Reading antibody mutations against the nuclease YbcO

The target is the putative nuclease YbcO from Enterobacteria phage 82: MADLRKAARGRECQVRIPGVCNGNPETSVLAHIRLTGLCGTGTKPPDLIATIACSACHDEIDRRTHFVDAGYAKECALEGMARTQVIWLKEGVIKA

The starting antibody Fv, with its heavy chain (HC) and light chain (LC) each numbered sequentially: VH: QITLKESGPTLVKPTQTLTLTCTVSGFSLTDYEIHWIRQPPGKALEWLGVINDLGITNYNAAFMSRLTITKDNSKNQVVLTMNNMDPVDTATYYCARFDEEREVLDYWGQGTLVTVSS VL: DIQMTQSPSSLSASVGDRVTITCKASQDIRKRLAWYQQKPGKAPKLLIYDATTRFTGVPDRFSGSGYGTDFTFTISSLQPEDIATYFCQQSFMLPQTFGQGTKLEIK

Structure prediction before any mutation:
């Protein structure tokens, strides 16, 4: 959904990996989270399965960088998604 | 044969800029990260920073205002620049290779002692 | 930052002795713990990574164990060439951090 991608811009990063996160909301995008069984290789997950992420955390969760343990990065991404969905619900961007 | 070798000045005056070069052989900088670590005399090793295979960097927050790491893949060189040196920065400086598959620093250079004094 | 606390800071033992060194992380680092040997004036040499895996060419008298926060390094039968400082290192997150080292001397 184009509205979720626009809604993510300019927002505080929800992934916030220590030592990686740059804390700059100007770099934030909607970063999709790849989970086994939700999408095929080379296709993107739905915009709901995503997190607001700064550019540095986005690189880390997409594994373009390997600065933290891979399992820990995935946990941070999933927590970021949960925080992002709560933001969307509170602001009426999505409905439960 | 995998090798890393640090080169540069061994004596630097306070406030000057240190430039060290890590020259690598036996592997490509497009496949491996290079980390910089230092060891003050008689003290624990301190991690300084990294440049990864894509050229993305990360620096220890304690040093990030004075620290720059760059590389030239074609010359097999990684360059550490550290501004505003102080006597407490006296240490042996190492470059080391990080294997992303094993997630470990597997090969280190011999190190170069840098003394910072008047 | 993750603090790595090593014990003991120094140790004397005889050839043939079993030597044990411990390392404690200030938070869960899963298996991302390495052990290094450093002889005076030399670069550190990797012995053990992922807490338990011996690096290529490392004699089997060197072993490691642990997961999470508490880790142990063991030399099963000390040899004269094992005089060195041994230290642990975590690679779970940046900055990577190191134990203060254990200086091993042989009587």
């Amino acid at each position: 959904m184009a509205d979720l991608r626009k809604a993510a811009r300019g927002r505080e990063c929800q992934v916030r990996i220590p030592g990686v996160c740059n804390g700059n909301p100007e770099t934030s995008v909607l970063a999709h989270i790849r989970l086994t069984g939700l999408c095929g290789t080379g296709t993107k997950p739905p915009d709901l399965i995503a997190t607001i992420a700064c550019s540095a955390c986005h690189d880390e969760i997409d594994r373009r960088t390997h600065f933290v343990d891979a399992g820990y990065a995935k946990e941070c991404a999933l927590e970021g998604m949960a925080r992002t969905q709560v933001i969307w619900l509170k602001e009426g961007v999505i409905k439960a | 044969q995998i090798t890393l070798k640090e080169s540069g000045p061994t004596l630097v005056k306070p406030t000057q800029t240190l430039t060290l070069t890590c020259t690598v052989s036996g592997f490509s900088l497009t496949d491996y990260e290079i980390h910089w670590i230092r060891q003050p005399p008689g003290k624990a090793l301190e991690w300084l920073g990294v440049i990864n295979d894509l050229g993305i960097t990360n620096y220890n927050a304690a040093f990030m205002s004075r620290l720059t790491i760059t590389k030239d893949n074609s010359k097999n060189q990684v360059v550490l620049t550290m501004n505003n040196m102080d006597p407490v920065d006296t240490a042996t400086y190492y470059c080391a290779r990080f294997d992303e598959e094993r997630e470990v620093l597997d090969y280190w250079g011999q190190g170069t002692l840098v003394t910072v004094s008047s | 930052d993750i603090q790595m606390t090593q014990s003991p800071s120094s140790l004397s033992a005889s050839v043939g002795d079993r030597v044990t060194i411990t390392c404690k992380a200030s938070q869960d680092i899963r298996k991302r713990l390495a052990w290094y040997q450093q002889k005076p004036g030399k670069a550190p040499k990797l012995l053990i990574y992922d807490a338990t895996t011996r690096f290529t060419g490392v004699p089997d008298r060197f072993s490691g164990s642990g997961y999470g926060t508490d880790f142990t390094f063991t030399i099963s039968s000390l040899q004269p060439e094992d005089i060195a400082t041994y230290f642990c290192q975590q690679s779970f997150m940046l900055p990577q951090t190191f134990g203060q080292g254990t200086k091993l001397e042989i009587k």

Every structure and change in binding described here is a computational prediction, and none has been confirmed by measurement.

Q: HC Glu33, in CDR-H1, only grazes the target's His66, and HC Asp53, in CDR-H2, has no steady contact with the target. What's the verdict on making HC E33D and HC D53N together?

A: Favourable: predicted binding improves, and this mutant becomes the reference, the design that mutations are made on and compared with. The shorter HC Asp33 has no steady target contact, while HC Asn53 just brushes the target's Arg64. These contacts don't explain the gain, and neither mutation can be credited alone.

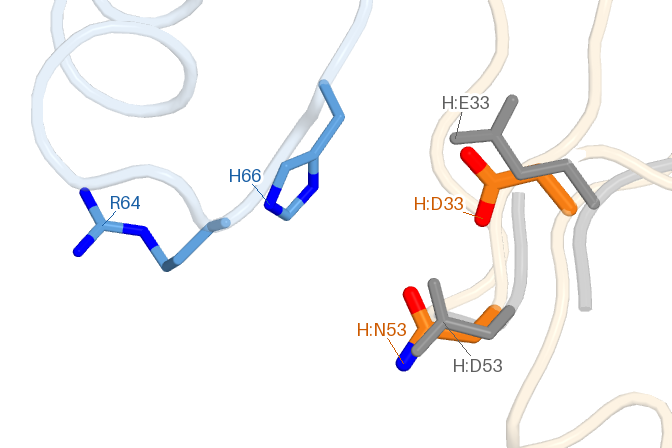
HC E33D and HC D53N with target Arg64 and His66, showing old side chains in gray, new ones in orange and target residues in blue. In every panel, a dashed line is a polar contact in that particular model; the discussion ignores those that don't recur across predictions.

Q: LC Leu94, in CDR-L3, rests against the target's Phe67. Does LC L94V give the target a stronger partner than the reference?

A: Yes, a stronger partner is predicted, and the mutation is carried forward. Valine keeps the Phe67 contact and also meets the target's Gly19. It is still hydrophobic, but shorter and branched closer to the backbone, so it may fit more snugly where these two target loop segments come together.

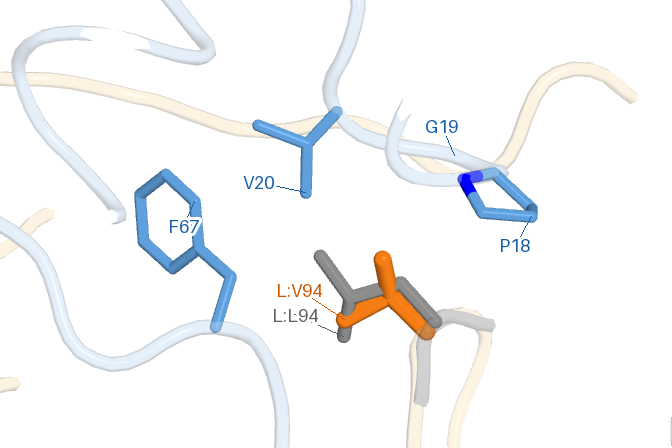
LC L94V with target Pro18, Gly19, Val20 and Phe67.

Q: HC Leu54, in CDR-H2, lies against the target's Arg64. Does HC L54Y strengthen or weaken the complex?

A: It is predicted to do neither, so leucine stays. Tyrosine lies against Arg64 too, and its ring and hydroxyl apparently add nothing useful to that contact.

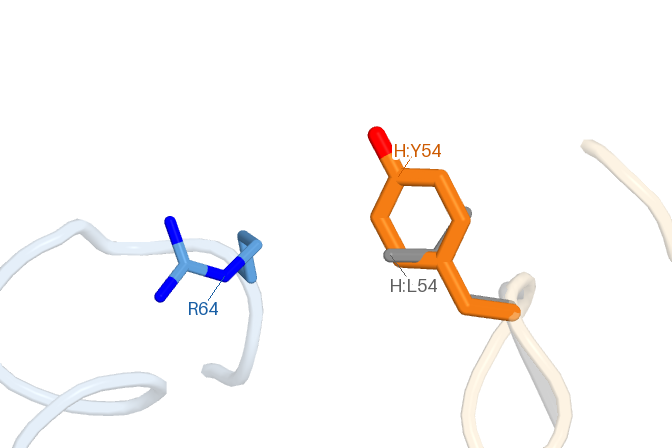
HC L54Y with target Arg64.

Q: HC Asn53 brushes the target's Arg64, and LC Val94 sits against its Gly19 and Phe67. Would HC N53D combined with LC V94Q disrupt binding?

A: Yes, modelled binding is weaker, and neither mutation is kept. HC Asp53 grazes the target's His66. LC Gln94 still touches Phe67, hydrogen bonds to the His66 backbone and pairs its own backbone with that of Phe67.

The binder also shifts on the target. HC Asp33 gains a hydrogen bond to His66, HC Glu100 a salt bridge to Arg63, and HC Glu103 a hydrogen bond to the Ala70 backbone. Meanwhile HC Val50 and HC Ile56 come away from Phe67, and HC Asn58 loses its bond to the Gly19 backbone. The new polar contacts probably fail to repay the looser grip around Phe67, though the blame can't be divided between the two mutations.

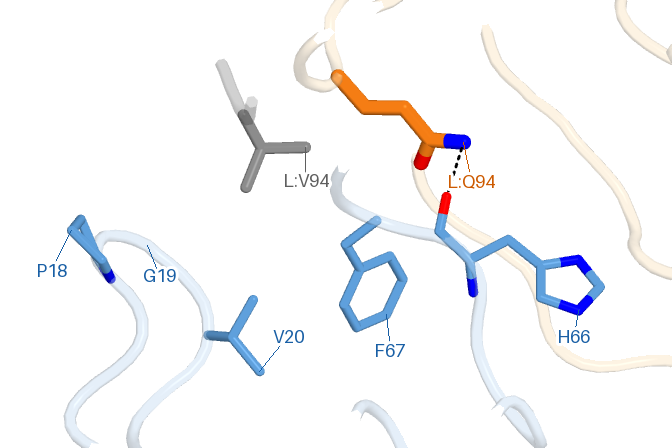
LC V94Q with target Pro18, Gly19, Val20, His66 and Phe67.

Q: LC Arg30, in CDR-L1, forms a salt bridge with Glu75 on a target helix. Is the effect of LC R30K on affinity positive, negative or null?

A: Null, by prediction, and the reference keeps arginine. Lysine makes the same salt bridge, and elsewhere HC Glu100 picks up a hydrogen bond to the target's His66. Either long, positively charged side chain seems able to serve Glu75.

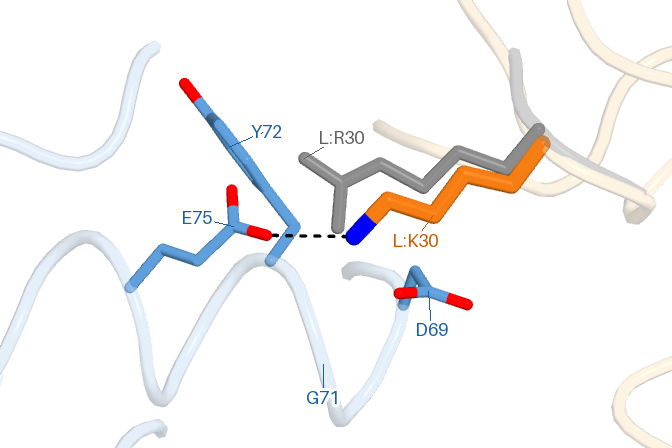
LC R30K with target Asp69, Gly71, Tyr72 and Glu75.

Q: HC Asn58, in CDR-H2, hydrogen bonds to the backbone of the target's Gly19 and leans on its Phe67. Should HC N58G be avoided?

A: Yes, computed binding drops, so asparagine stays. Glycine loses the hydrogen bond and hardly reaches Phe67. HC Ile56 also parts from Phe67, and LC Val94 from Gly19. HC Asp33, Phe98 and Glu100 gain contacts with the target's His66, but not enough to compensate. The asparagine side chain likely ties the two loop segments to the binder and helps keep its neighbours seated.

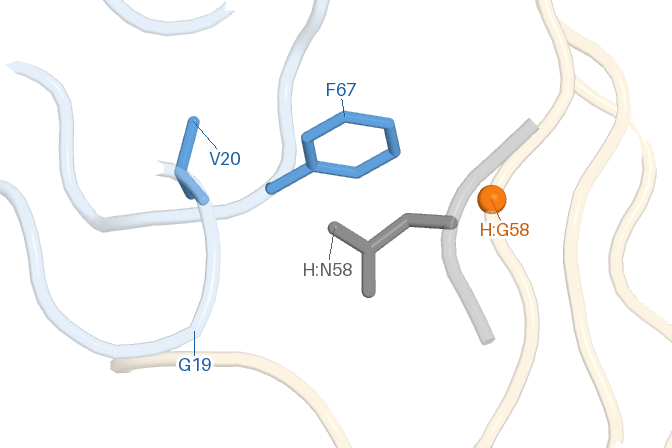
HC N58G with target Gly19, Val20 and Phe67.

Q: LC Arg30 pairs with the target's Glu75. What's the verdict on LC R30D?

A: Very unfavourable, with far weaker predicted binding, and the mutant is dropped. The binder can't be placed reliably, so there are no new contacts to read. A likely cause is that aspartate removes the salt bridge and sets a negative charge near Glu75. Since lysine is tolerated, the positive charge appears to be what matters.

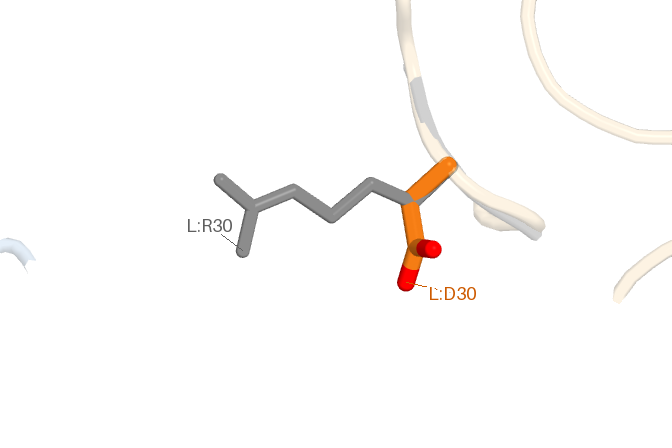
LC R30D, with the reference binder overlaid on the mutant's pose and no target residue near enough to draw.

Q: LC Phe92, in CDR-L3, presses against the target's Asp69 and Tyr72, and its backbone hydrogen bonds to that of Asp69. Does LC F92N give the target a stronger partner?

A: No, a much weaker one is predicted, and phenylalanine stays. No trustworthy bound arrangement emerges. Asparagine could in principle make the same backbone bond, so the loss probably comes from replacing a broad aromatic surface with a small polar group. The ring may also hold the backbone in position for that bond.

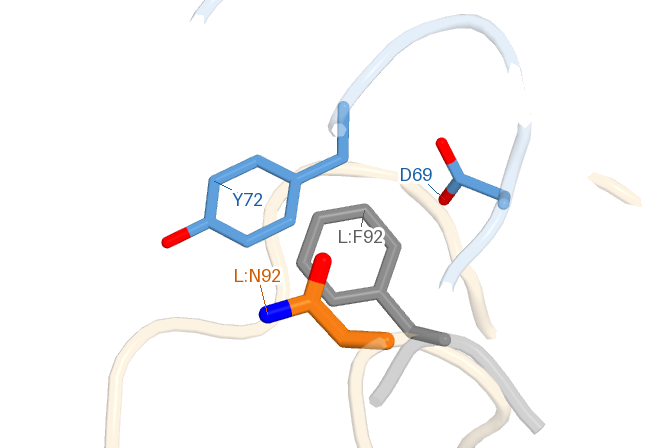
LC F92N with target Asp69 and Tyr72.

Q: LC Arg32, in CDR-L1, lies against the target's Asp69 and forms a salt bridge with it, while LC Val94 contacts Gly19 and Phe67. Do LC R32Y and LC V94Y together strengthen or weaken the complex?

A: They greatly weaken the modelled complex, and both are discarded. The binder's position becomes uncertain. Tyrosine at LC 32 can't supply the charge for Asp69, and at LC 94 it may be too bulky for a spot where valine does better than leucine. Either mutation, or both, could be responsible.

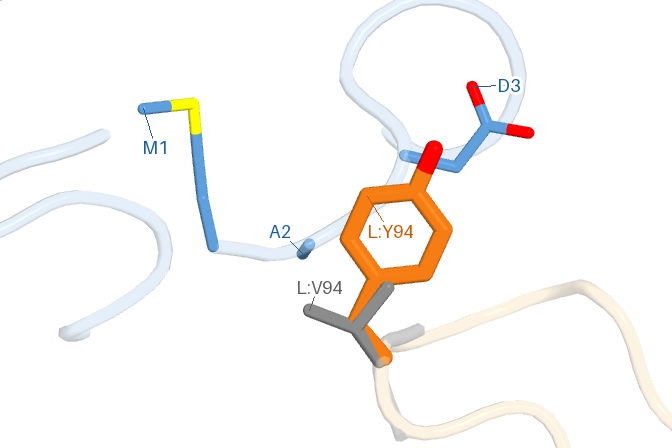
LC V94Y with target Met1, Ala2 and Asp3, the reference binder overlaid on the mutant's pose.

Q: HC Leu54 rests on the target's Arg64. Would HC L54D disrupt binding?

A: No, predicted binding looks undisturbed, and the reference stands. Aspartate might be expected to pair with Arg64, but it makes no steady target contact. HC Ile56 loses touch with the target's Phe67, while HC Glu100 and HC Glu103 gain hydrogen bonds to His66 and the Ala70 backbone, respectively. Either these changes offset each other or the leucine contact is worth little.

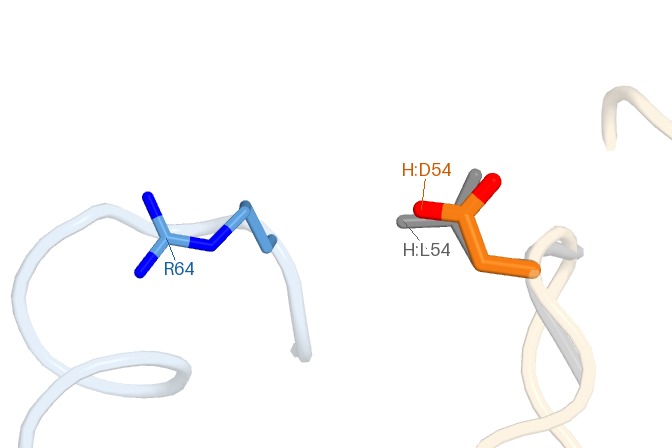
HC L54D with target Arg64.

Q: LC Ser91, in CDR-L3, only skims the target's Asp69. Is the effect of LC S91Y on affinity positive, negative or null?

A: The computed effect is null, so serine stays. Tyrosine finds no lasting partner on the target. HC Phe98 and HC Glu100 gain contacts with the target's His66, and HC Glu103 no longer sits near the like-charged Asp69. These changes sound helpful but yield no clear gain, so contacts alone can mislead.

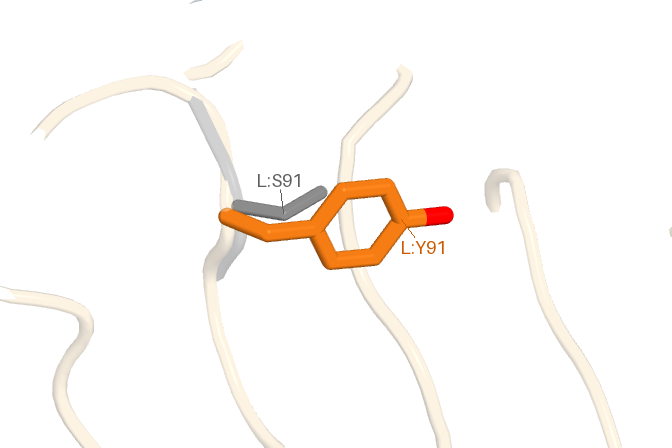
LC S91Y, with no target residue near enough to draw.

Q: HC Asn52, in CDR-H2, hydrogen bonds to the backbone of the target's Arg64. Should HC N52S be avoided?

A: No, it boosts predicted binding, and this mutant becomes the reference. Serine gives up that bond and only lightly touches the target's Arg64 and Thr65. Elsewhere, HC Asp33 and HC Glu100 both hydrogen bond to His66, and HC Glu103 to the Ala70 backbone. The smaller side chain may let nearby loops settle while the packing around Phe67 survives. The same bonds turn up in neutral and weaker mutants, however, so they can't be the whole explanation.

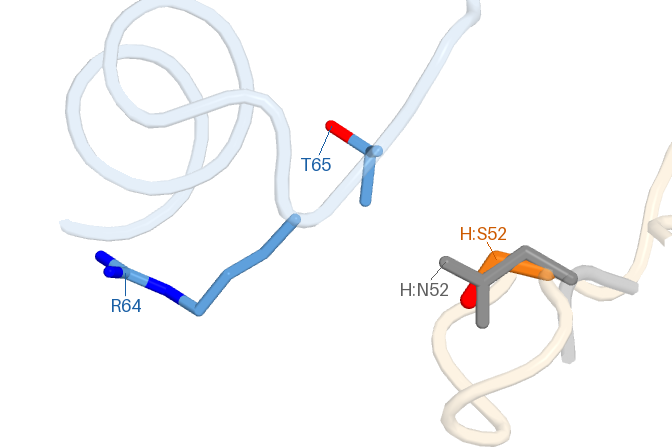
HC N52S with target Arg64 and Thr65.

Q: In the new reference, HC Leu54 still lies against the target's Arg64. What's the verdict on HC L54E?

A: Neutral. Predicted binding is about the same, and leucine is retained. Glutamate touches Arg64 without forming a salt bridge, and HC Ile56 gains a contact with the target's Asp59. With tyrosine and aspartate also neutral, this position seems to have little preference.

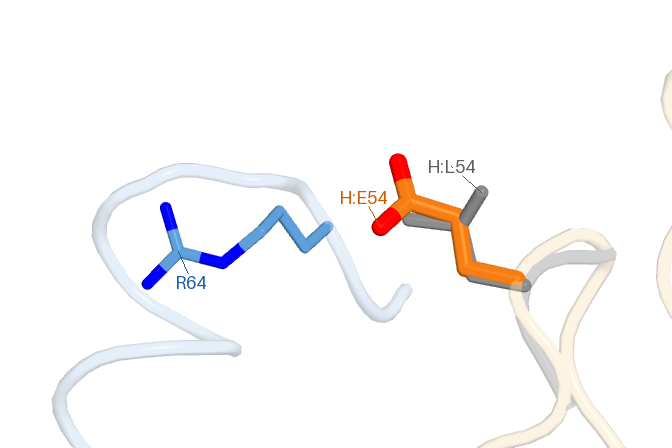
HC L54E with target Arg64.

Q: HC Asn53 now grazes the target's Arg64 and His66. Does HC N53L make a stronger partner than the reference?

A: No, an equivalent one is predicted, so asparagine stays. Leucine makes the same glancing contacts, probably too slight for the switch from polar to hydrophobic to matter.

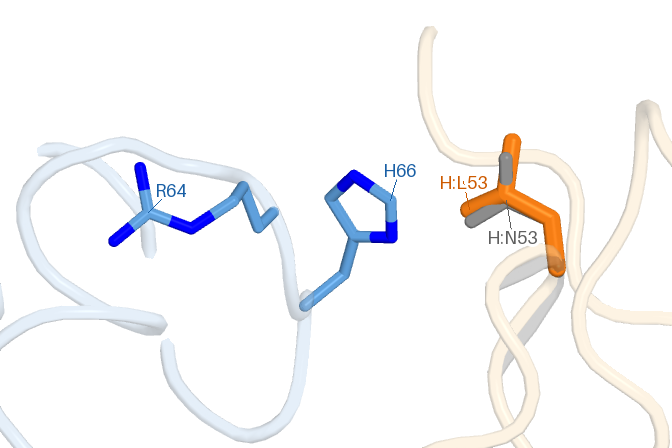
HC N53L with target Arg64 and His66.

Q: LC Arg30 and LC Arg32 form salt bridges with the target's Glu75 and Asp69, respectively. Does combining LC R30E with LC R32P strengthen or weaken the complex?

A: It sharply weakens the predicted complex, and neither mutation is kept. There is no dependable pose to inspect. Neither replacement can make the old salt bridge, glutamate may repel Glu75, and proline may distort CDR-L1. Their separate shares are unknown, though the result agrees with LC R30D.

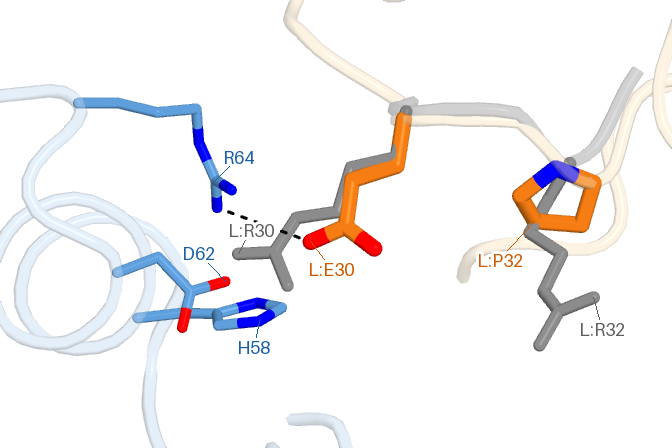
LC R30E and LC R32P with target His58, Asp62 and Arg64, the reference binder overlaid on the mutant's pose.

The best design overall carries HC E33D, HC N52S, HC D53N and LC L94V. It is predicted to bind far better than the start, and its interface is modelled with confidence.

Its sequence: VH: QITLKESGPTLVKPTQTLTLTCTVSGFSLTDYDIHWIRQPPGKALEWLGVISNLGITNYNAAFMSRLTITKDNSKNQVVLTMNNMDPVDTATYYCARFDEEREVLDYWGQGTLVTVSS VL: DIQMTQSPSSLSASVGDRVTITCKASQDIRKRLAWYQQKPGKAPKLLIYDATTRFTGVPDRFSGSGYGTDFTFTISSLQPEDIATYFCQQSFMVPQTFGQGTKLEIK

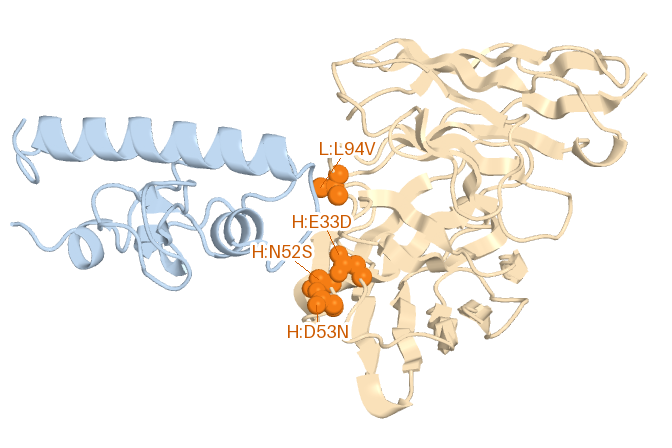
The whole final complex, with the target in pale blue, the binder in pale orange and side chains that differ from the start as orange spheres.

The predictions favour a binder that grips the target's loop from Arg64 to Asp69, along with the helix that follows and nearby Gly19. On the light chain, that means arginine or lysine at 30 for Glu75 and an aromatic ring at 92 against Asp69 and Tyr72. LC Arg32 looks worth keeping for Asp69, although it is only ever mutated alongside another position. LC Met93 covers Val68 and Tyr72 but is untested.

Around the target's Phe67, the favoured arrangement has a compact hydrophobic LC Val94, the untested HC Val50 and HC Ile56, and HC Asn58 bonded to the Gly19 backbone. Small serine is preferred to asparagine at HC 52, with HC Asp33, Phe98 and Glu100 gathered on the target's His66. HC 54 tolerates varied chemistry, HC 53 takes asparagine or leucine, and LC 91 takes serine or tyrosine.

The predictions argue against an acid at LC 30, a small polar residue at LC 92 and removing the side chain at HC 58. Less certainly, because the evidence comes from paired mutations, they also discourage losing the charge at LC 32 and putting a bulky or polar residue at LC 94.